# Fitting an antibody to a neural hemoglobin

The starting design is an antibody Fv set against helices and loops of the neural hemoglobin of Cerebratulus lacteus. Every structure and binding outcome here is a prediction, with no measurement behind it.

Target: VNWAAVVDDFYQELFKAHPEYQNKFGFKGVALGSLKGNAAYKTQAGKTVDYINAAIGGSADAAGLASRHKGRNVGSAEFHNAKACLAKACSAHGAPDLGHAIDDILSHL

Starting design: VH: QITLKESGPTLVKPTQTLTLTCTVSGFSLTDYSVNWIRQPPGKALEWLGVIDLDDEALYNAAFMSRLTITKDNSKNQVVLTMNNMDPVDTATYYCARRVEGIFISAFDYWGQGTLVTVSS VL: DIQMTQSPSSLSASVGDRVTITCKASQDIENELAWYQQKPGKAPKLLIYDASTRATGVPDRFSGSGYGTDFTFTISSLQPEDIATYFCQQGLDSPLTFGQGTKLEIK

The predicted pose of the binder on its target:
Amino acid sequence: VNWAAVVDDFYQELFKAHPEYQNKFGFKGVALGSLKGNAAYKTQAGKTVDYINAAIGGSADAAGLASRHKGRNVGSAEFHNAKACLAKACSAHGAPDLGHAIDDILSHL
Amino acid sequence: QITLKESGPTLVKPTQTLTLTCTVSGFSLTDYSVNWIRQPPGKALEWLGVIDLDDEALYNAAFMSRLTITKDNSKNQVVLTMNNMDPVDTATYYCARRVEGIFISAFDYWGQGTLVTVSS
Amino acid sequence: DIQMTQSPSSLSASVGDRVTITCKASQDIENELAWYQQKPGKAPKLLIYDASTRATGVPDRFSGSGYGTDFTFTISSLQPEDIATYFCQQGLDSPLTFGQGTKLEIK
Repeated sequence: VNWAAVVDDFYQELFKAHPEYQNKFGFKGVALGSLKGNAAYKTQAGKTVDYINAAIGGSADAAGLASRHKGRNVGSAEFHNAKACLAKACSAHGAPDLGHAIDDILSHL
Repeated sequence: QITLKESGPTLVKPTQTLTLTCTVSGFSLTDYSVNWIRQPPGKALEWLGVIDLDDEALYNAAFMSRLTITKDNSKNQVVLTMNNMDPVDTATYYCARRVEGIFISAFDYWGQGTLVTVSS
Repeated sequence: DIQMTQSPSSLSASVGDRVTITCKASQDIENELAWYQQKPGKAPKLLIYDASTRATGVPDRFSGSGYGTDFTFTISSLQPEDIATYFCQQGLDSPLTFGQGTKLEIK
């Protein structure tokens, strides 16, 4: 599975469905078609891929991720919305559904 | 031009409540979060807490029983309230703007700071 | 809480010297590290964020590197105006925490 491509589609789905998250995440005024070339985005997308690989391998720290996101005012509502967008991106790539990984994060919020 | 300025009392007696106001200019509190950070004389900076874009506050657990951070977007003001002040709380208090976005937890603009002395 | 340990605590160097300051995190903080310059009586000034990205207007002689727990801040050629205390700060987890600082002086 090309998780980098899945994550790029995930962020595209997320910002289309929730344009207010684009501003919250620091990408205000960046056209979605240009997002992949943005340096800050690349760093964040890479960290998302790393978490996904850890989750698949059974080593992800869901409690730690929940705590870090809560400290950045990203909580249950945002993760619920993200879950639907991630499911769409996974489906589009024939990738395994990661809903359980999101549910694990939510259980610590 | 982007500015932040702390105002409030510079001398507080032990057990009293400190209230500091950060007045911002050149940016909107709907676009950037403002944090409170203090520096005891000769010591490291200590992060106190943040009020974010959605008016939710997050506090350093070491202080959270005594802290309230609020804001008024229309007045460009962020207010720190800290109860039960003690001489160890003597410090320079800063308000600081977080770099845009939630993925970078660094502070690009700071107020000049205000020294608050807690003494009988 | 993530503890940030700086080394050395103070440093004396000559104009033109290469200066290196290190910062060690008590746990993995990825690239979530910032460096600040603070002159006496002044607020900190952000120099570096995300371990290696210079803030706007910061001269090229300032640089940073590292990932995980071990981070390095470098001034490639020390200038007289660089006399200050330098702090690292982790940005991964609340509470955000700062190093104790490195006081830099000119010989």

H: and L: mark the binder's heavy and light chains, and target residues have no prefix. Numbering is sequential along each chain.

In the third heavy-chain loop, CDR-H3, H:I102 and H:F103 lie against K24, F25, F27 and Q44, while H:R98 sits near the like-charged R72. CDR-H2 meets G71 and N73. The light chain faces three basic residues: K47, R68 and R72.

## 1. H:G101F, H:I102T and H:F103E

In CDR-H3, H:G101 grazes K24 through G26, H:I102 rests on K24 and F25, and H:F103 meets F25, F27 and Q44. Does replacing all three hurt binding?

Yes, predicted binding suffers badly, and the starting design stays. No reliable pose emerges, so contacts cannot explain the loss. Putting polar and charged side chains against aromatic rings is a plausible cost.

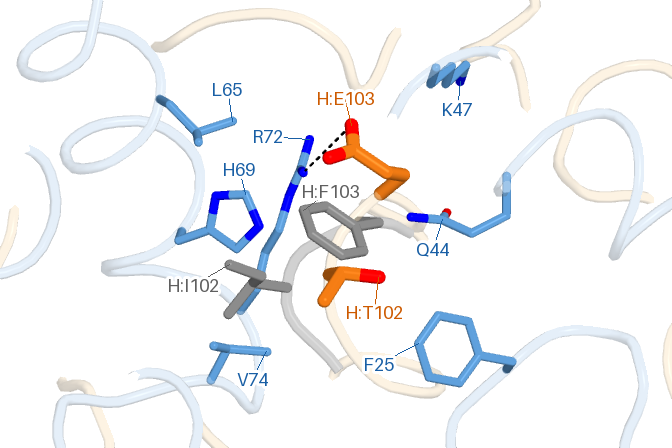
H:I102T and H:F103E near F25, Q44 and R72, with the old binder laid onto the new pose, old side chains gray, new ones orange and target residues blue. Here and below, any dashes link polar atoms that lie close in one sampled model; the discussion ignores those that don't recur across predictions.

## 2. H:S105L and L:L92D

H:S105 in CDR-H3 hardly reaches R72. L:L92 in CDR-L3 lies against R68, its backbone hydrogen-bonded to R72. Is this variant an upgrade or a downgrade?

A slight predicted upgrade, and it becomes the current lead. H:L105 packs against R72, while L:D92 keeps the old contacts and adds a salt bridge to R68. The close approach of H:R98 to R72 also disappears. Better packing, better charge matching or both may be responsible.

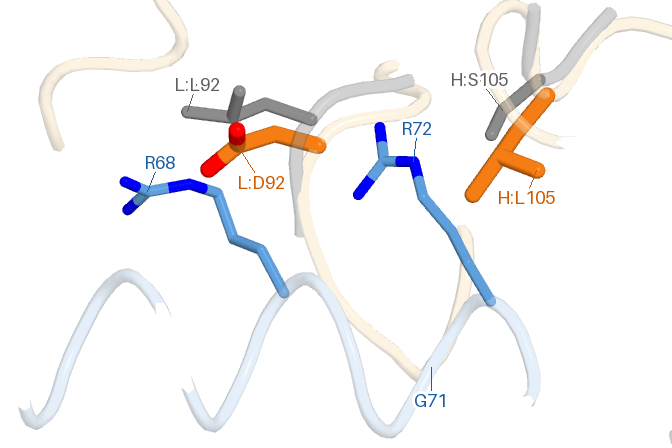
L:L92D and H:S105L with R68, G71 and R72.

## 3. H:E100R and H:I102T

H:E100 rests on G26, and H:I102 covers K24 and F25 while its backbone bonds to R72. If only improvements count, does this CDR-H3 pair qualify?

It doesn't; modelled binding goes down. H:R100 only brushes N23 and G26. H:T102 hydrogen-bonds to K24 but leaves F25, and H:F103 loses F27. Weaker nonpolar packing or extra positive charge near a basic surface could be the cause.

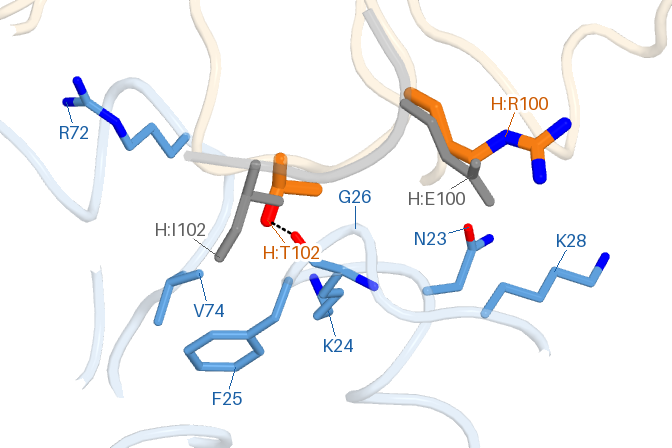
H:I102T and H:E100R with N23, K24, F25, G26 and R72.

## 4. H:E56D and H:F103L

H:E56 in CDR-H2 skims N73, and H:F103 sits against F25, F27 and Q44. Does shrinking both do anything at all?

Yes, it strengthens predicted binding, and both substitutions join the current lead. H:D56 still only skims N73, whereas H:L103 keeps the ring's partners and adds A40. Leucine may fit this patch more comfortably, though the two effects are not separated.

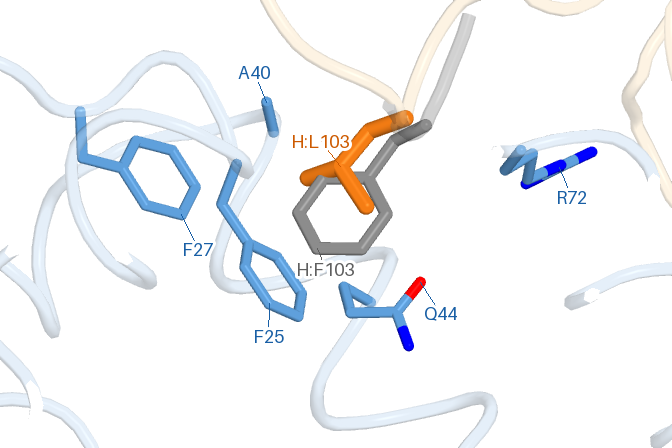
H:F103L with F25, F27, A40 and Q44.

## 5. H:E100H and L:D93I

H:E100 touches G26. L:D93 in CDR-L3 hydrogen-bonds to S67 and lies against R68. What's the verdict on this pair?

Neutral: computed binding is about the same, and the current lead stands. H:H100 hydrogen-bonds to N23 and the G26 backbone and reaches K28. L:I93 keeps R68, but its nonpolar side chain cannot bond to S67. Gain and loss may cancel.

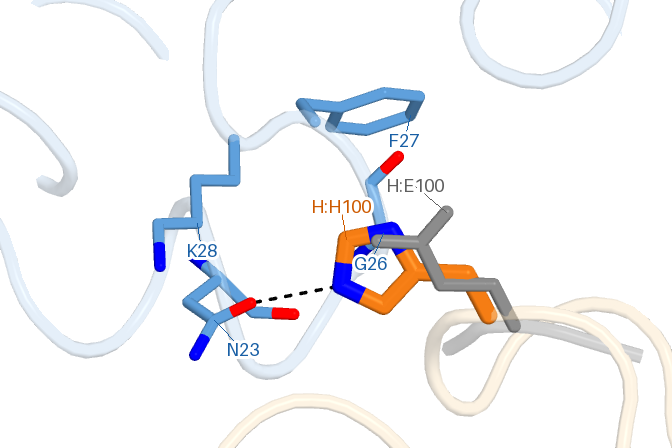
H:E100H with N23, G26, F27 and K28.

## 6. H:I102G and L:D93V

H:I102 nestles against K24, F25 and R72, bonding backbone to backbone with K24. L:D93 contacts S67 and R68. Is there any harm in glycine and valine here?

Yes, predicted binding is far worse, and the variant is dropped. Its pose is too uncertain to read. Isoleucine at L:93 is tolerated in variant 5, so suspicion falls on the glycine, which removes a packing side chain and may loosen the loop.

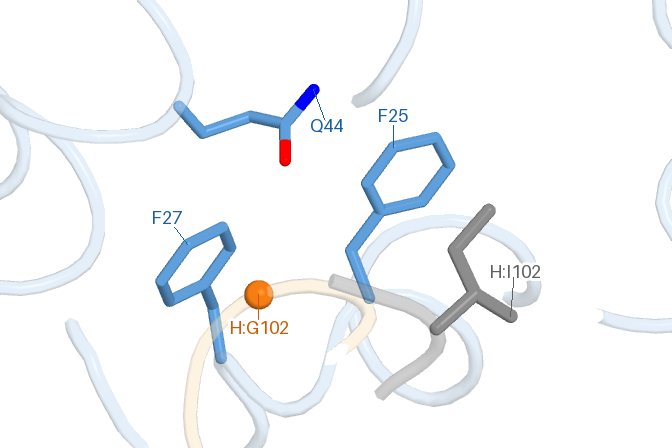
H:I102G near F25, F27 and Q44, with the old binder laid onto the new pose.

## 7. H:A57K, H:E100H and L:D93I

H:A57 in CDR-H2 has no lasting target contact, H:E100 meets G26, and L:D93 meets S67 and R68. Is this a step up or down?

Neither; the prediction is a sideways move, and nothing is carried forward. H:H100 again bonds to N23, and H:D54 gains a salt bridge to K24, but L:I93 makes little contact. H:K57 merely grazes N73, perhaps why the result resembles variant 5.

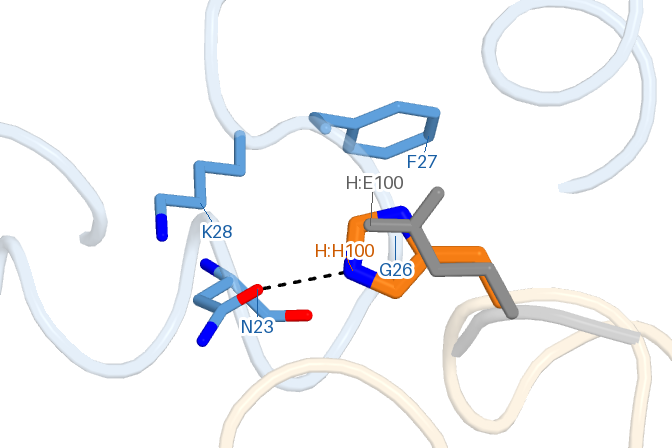
H:E100H beside N23, G26, F27 and K28.

## 8. H:R98Q, H:E100H and L:D93I

H:R98 in CDR-H3 now makes no steady target contact. H:E100 still touches G26, and L:D93 touches S67 and R68. On a budget for improvements only, does this trio qualify?

It qualifies; predicted binding rises slightly, making this the current lead. H:H100 bonds to N23 and the G26 backbone, H:D31 bonds to N23, and H:D54 pairs with K24. L:I93 only brushes its neighbours on the target.

H:R98Q alone distinguishes this from variant 5, yet glutamine makes no steady contact either. Shedding a positive charge near a basic surface may explain the small gain.

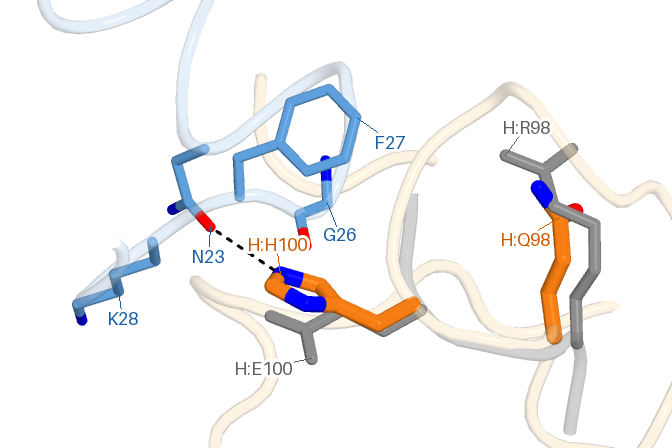
H:E100H and H:R98Q with N23, G26, F27 and K28.

## 9. H:D31I and H:L53W

H:D31 in CDR-H1 hydrogen-bonds to N23 and forms a salt bridge with K28. H:L53 in CDR-H2 leans on N23. Do these substitutions make any difference?

Yes, they greatly weaken modelled binding and are not kept. There is no dependable pose to inspect. Isoleucine cannot supply aspartate's polar bonds, and tryptophan may crowd N23.

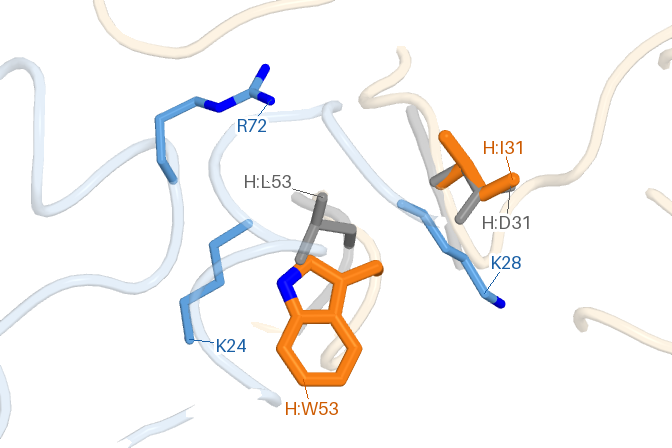
H:D31I and H:L53W near K24, K28 and R72, with the old binder laid onto the new pose.

## 10. H:L58N and L:N31W

H:L58 in CDR-H2 covers G71, and L:N31 in CDR-L1 hydrogen-bonds to K47. What's the verdict here?

Unfavourable, with weaker predicted binding, so the current lead holds. H:N58 stays on G71 and adds hydrogen bonds to N73 and the K70 backbone. L:W31 trades its position's hydrogen bond for packing against T43 and K47, and L:E32 loses its salt bridge to R72. The new bonds may not repay those losses, since polar groups must give up water to form them.

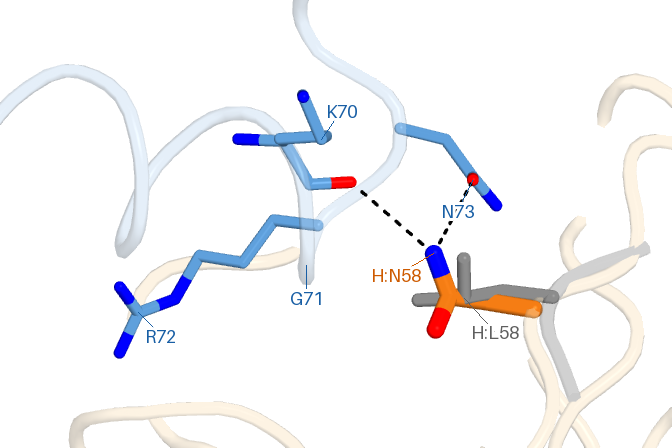
H:L58N with K70, G71, R72 and N73.

## 11. H:D52A and H:L53Q

In CDR-H2, H:D52 hydrogen-bonds to N73 and H:L53 rests on N23. Does changing these neighbours hurt?

Yes, computed binding suffers slightly, and neither substitution stays. H:A52 touches N73 without bonding, H:Q53 scarcely reaches N23 and K24, and the bridge from L:D92 to R68 goes. H:D56 picks up a bond to N73, which may soften the loss.

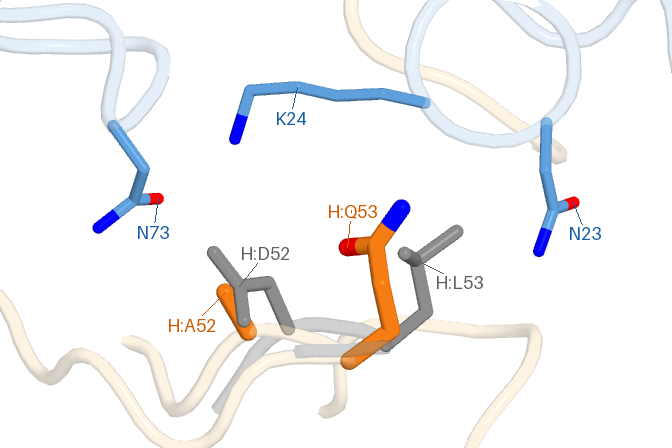
H:D52A and H:L53Q with N23, K24 and N73.

## 12. H:D56Y and H:I102T

H:D56 is at the fringe of N73, while H:I102 packs against K24 and R72 and bonds to both through its backbone. Upgrade or downgrade?

A large predicted downgrade, leaving the current lead in place. H:Y56 settles against N73, and H:T102 bonds to the backbones of K24 and R72. But packing against K24 is lost, and H:L103 leaves F27. As in variant 3, threonine may unsettle the loop's nonpolar fit, though it is never tested alone.

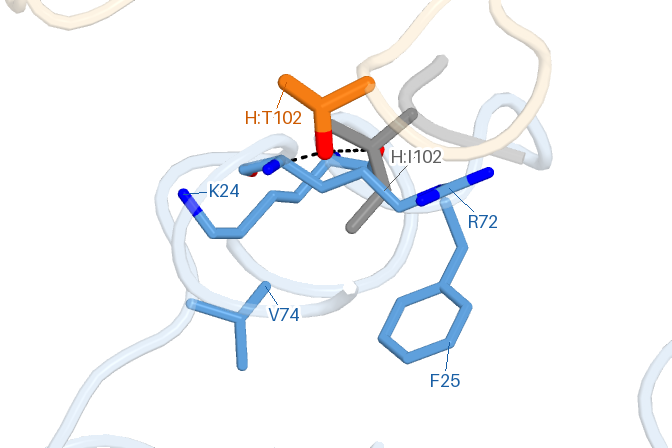
H:I102T with K24, F25, R72 and V74.

## 13. H:H100G, H:L103F and H:L105S

H:H100 bonds to N23 and G26, H:L103 meets F25, F27 and Q44, and H:L105 lies on R72. Does a glycine plus two returns to starting residues earn a place?

It doesn't; expected binding falls. H:G100 and H:S105 make only glancing contact, and H:F103 gains H69 and R72 but misses F27. The loop probably loses support at several points, with no single substitution clearly to blame.

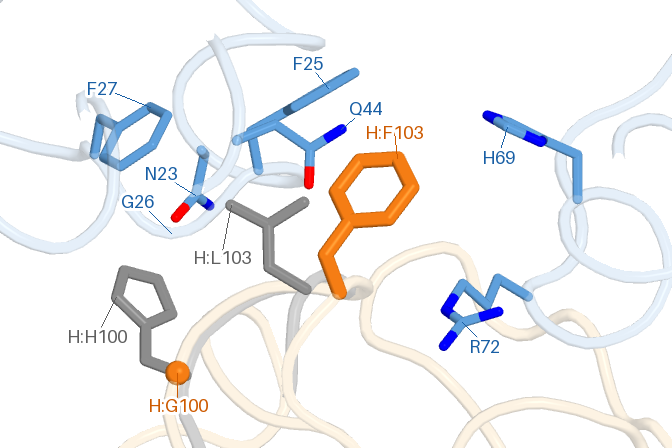
H:L103F and H:H100G with N23, F25, G26, F27, H69 and R72.

## 14. H:I102W and H:L103V

H:I102 holds K24 and R72, and H:L103 spans F25, F27 and Q44. Does enlarging one and shortening the other do anything?

Yes, it sharply weakens predicted binding, and the variant is set aside. H:W102 spreads onto F25, H69 and V74, but H:V103 loses F27 and Q44, and H:H100 loses its bond to N23. The bulky ring may displace the loop, or valine may be too short.

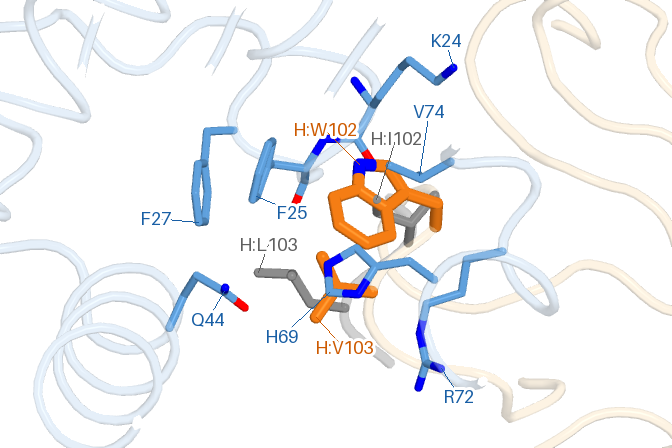
H:I102W and H:L103V with K24, F25, F27, Q44, H69 and V74.

## 15. H:D31S and H:L103M

H:D31 engages N23 and K28, and H:L103 sits on F25, F27 and Q44. What's the verdict on serine and methionine?

Strongly unfavourable, with much weaker modelled binding, so neither is kept. H:S31 only skims K28, and H:M103 exchanges F27 for R72. L:E30 also switches its salt bridge from K47 to R68, suggesting that the binder shifts when it loses its hold on F27 and K28.

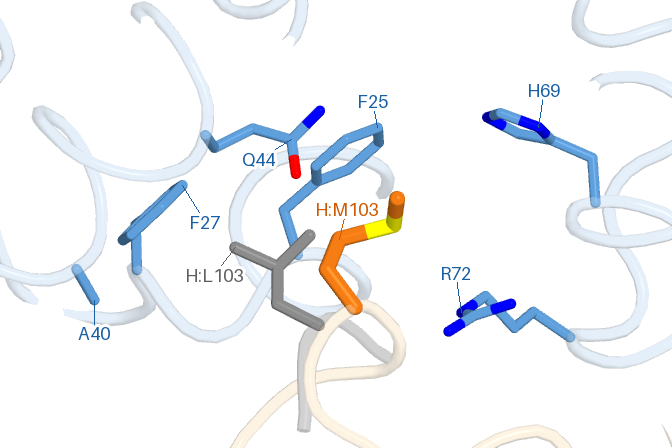
H:L103M with F25, F27, Q44 and R72.

## The final design and what the target favours

Variant 8 is the best overall, carrying H:E56D, H:R98Q, H:E100H, H:F103L, H:S105L, L:L92D and L:D93I. It is predicted to bind far better than the start, with moderate confidence in its interface.

Final design: VH: QITLKESGPTLVKPTQTLTLTCTVSGFSLTDYSVNWIRQPPGKALEWLGVIDLDDDALYNAAFMSRLTITKDNSKNQVVLTMNNMDPVDTATYYCARQVHGILILAFDYWGQGTLVTVSS VL: DIQMTQSPSSLSASVGDRVTITCKASQDIENELAWYQQKPGKAPKLLIYDASTRATGVPDRFSGSGYGTDFTFTISSLQPEDIATYFCQQGDISPLTFGQGTKLEIK

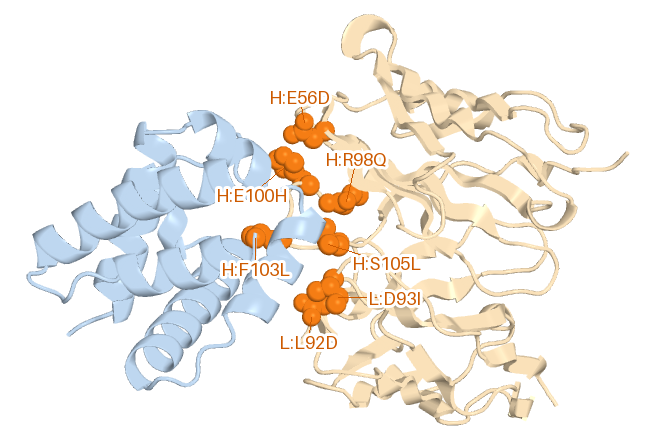
The final complex, with the target pale blue, the binder pale orange and side chains that differ from the start as orange spheres.

The predictions favour medium-sized aliphatic side chains in CDR-H3: H:I102 against K24 and R72, H:L103 against F25, F27 and Q44, and H:L105 on R72. Around them, they favour acids facing the target's basic residues: H:D31 with K28, H:D54 with K24, L:E30 with K47, L:E32 with K47 and R72, and L:D92 with R68. Hydrogen-bonding side chains complete the rim, with H:H100 at N23, H:D52 at N73 and L:N31 at K47.

Because the substitutions come in groups, advice on any one position is an inference. Still, the predictions argue against polar, tiny or bulky residues at H:102, against removing the acid at H:31, and against extra positive charge in CDR-H3. They also disfavour changes that draw H:103 away from F27, even when new contacts appear elsewhere.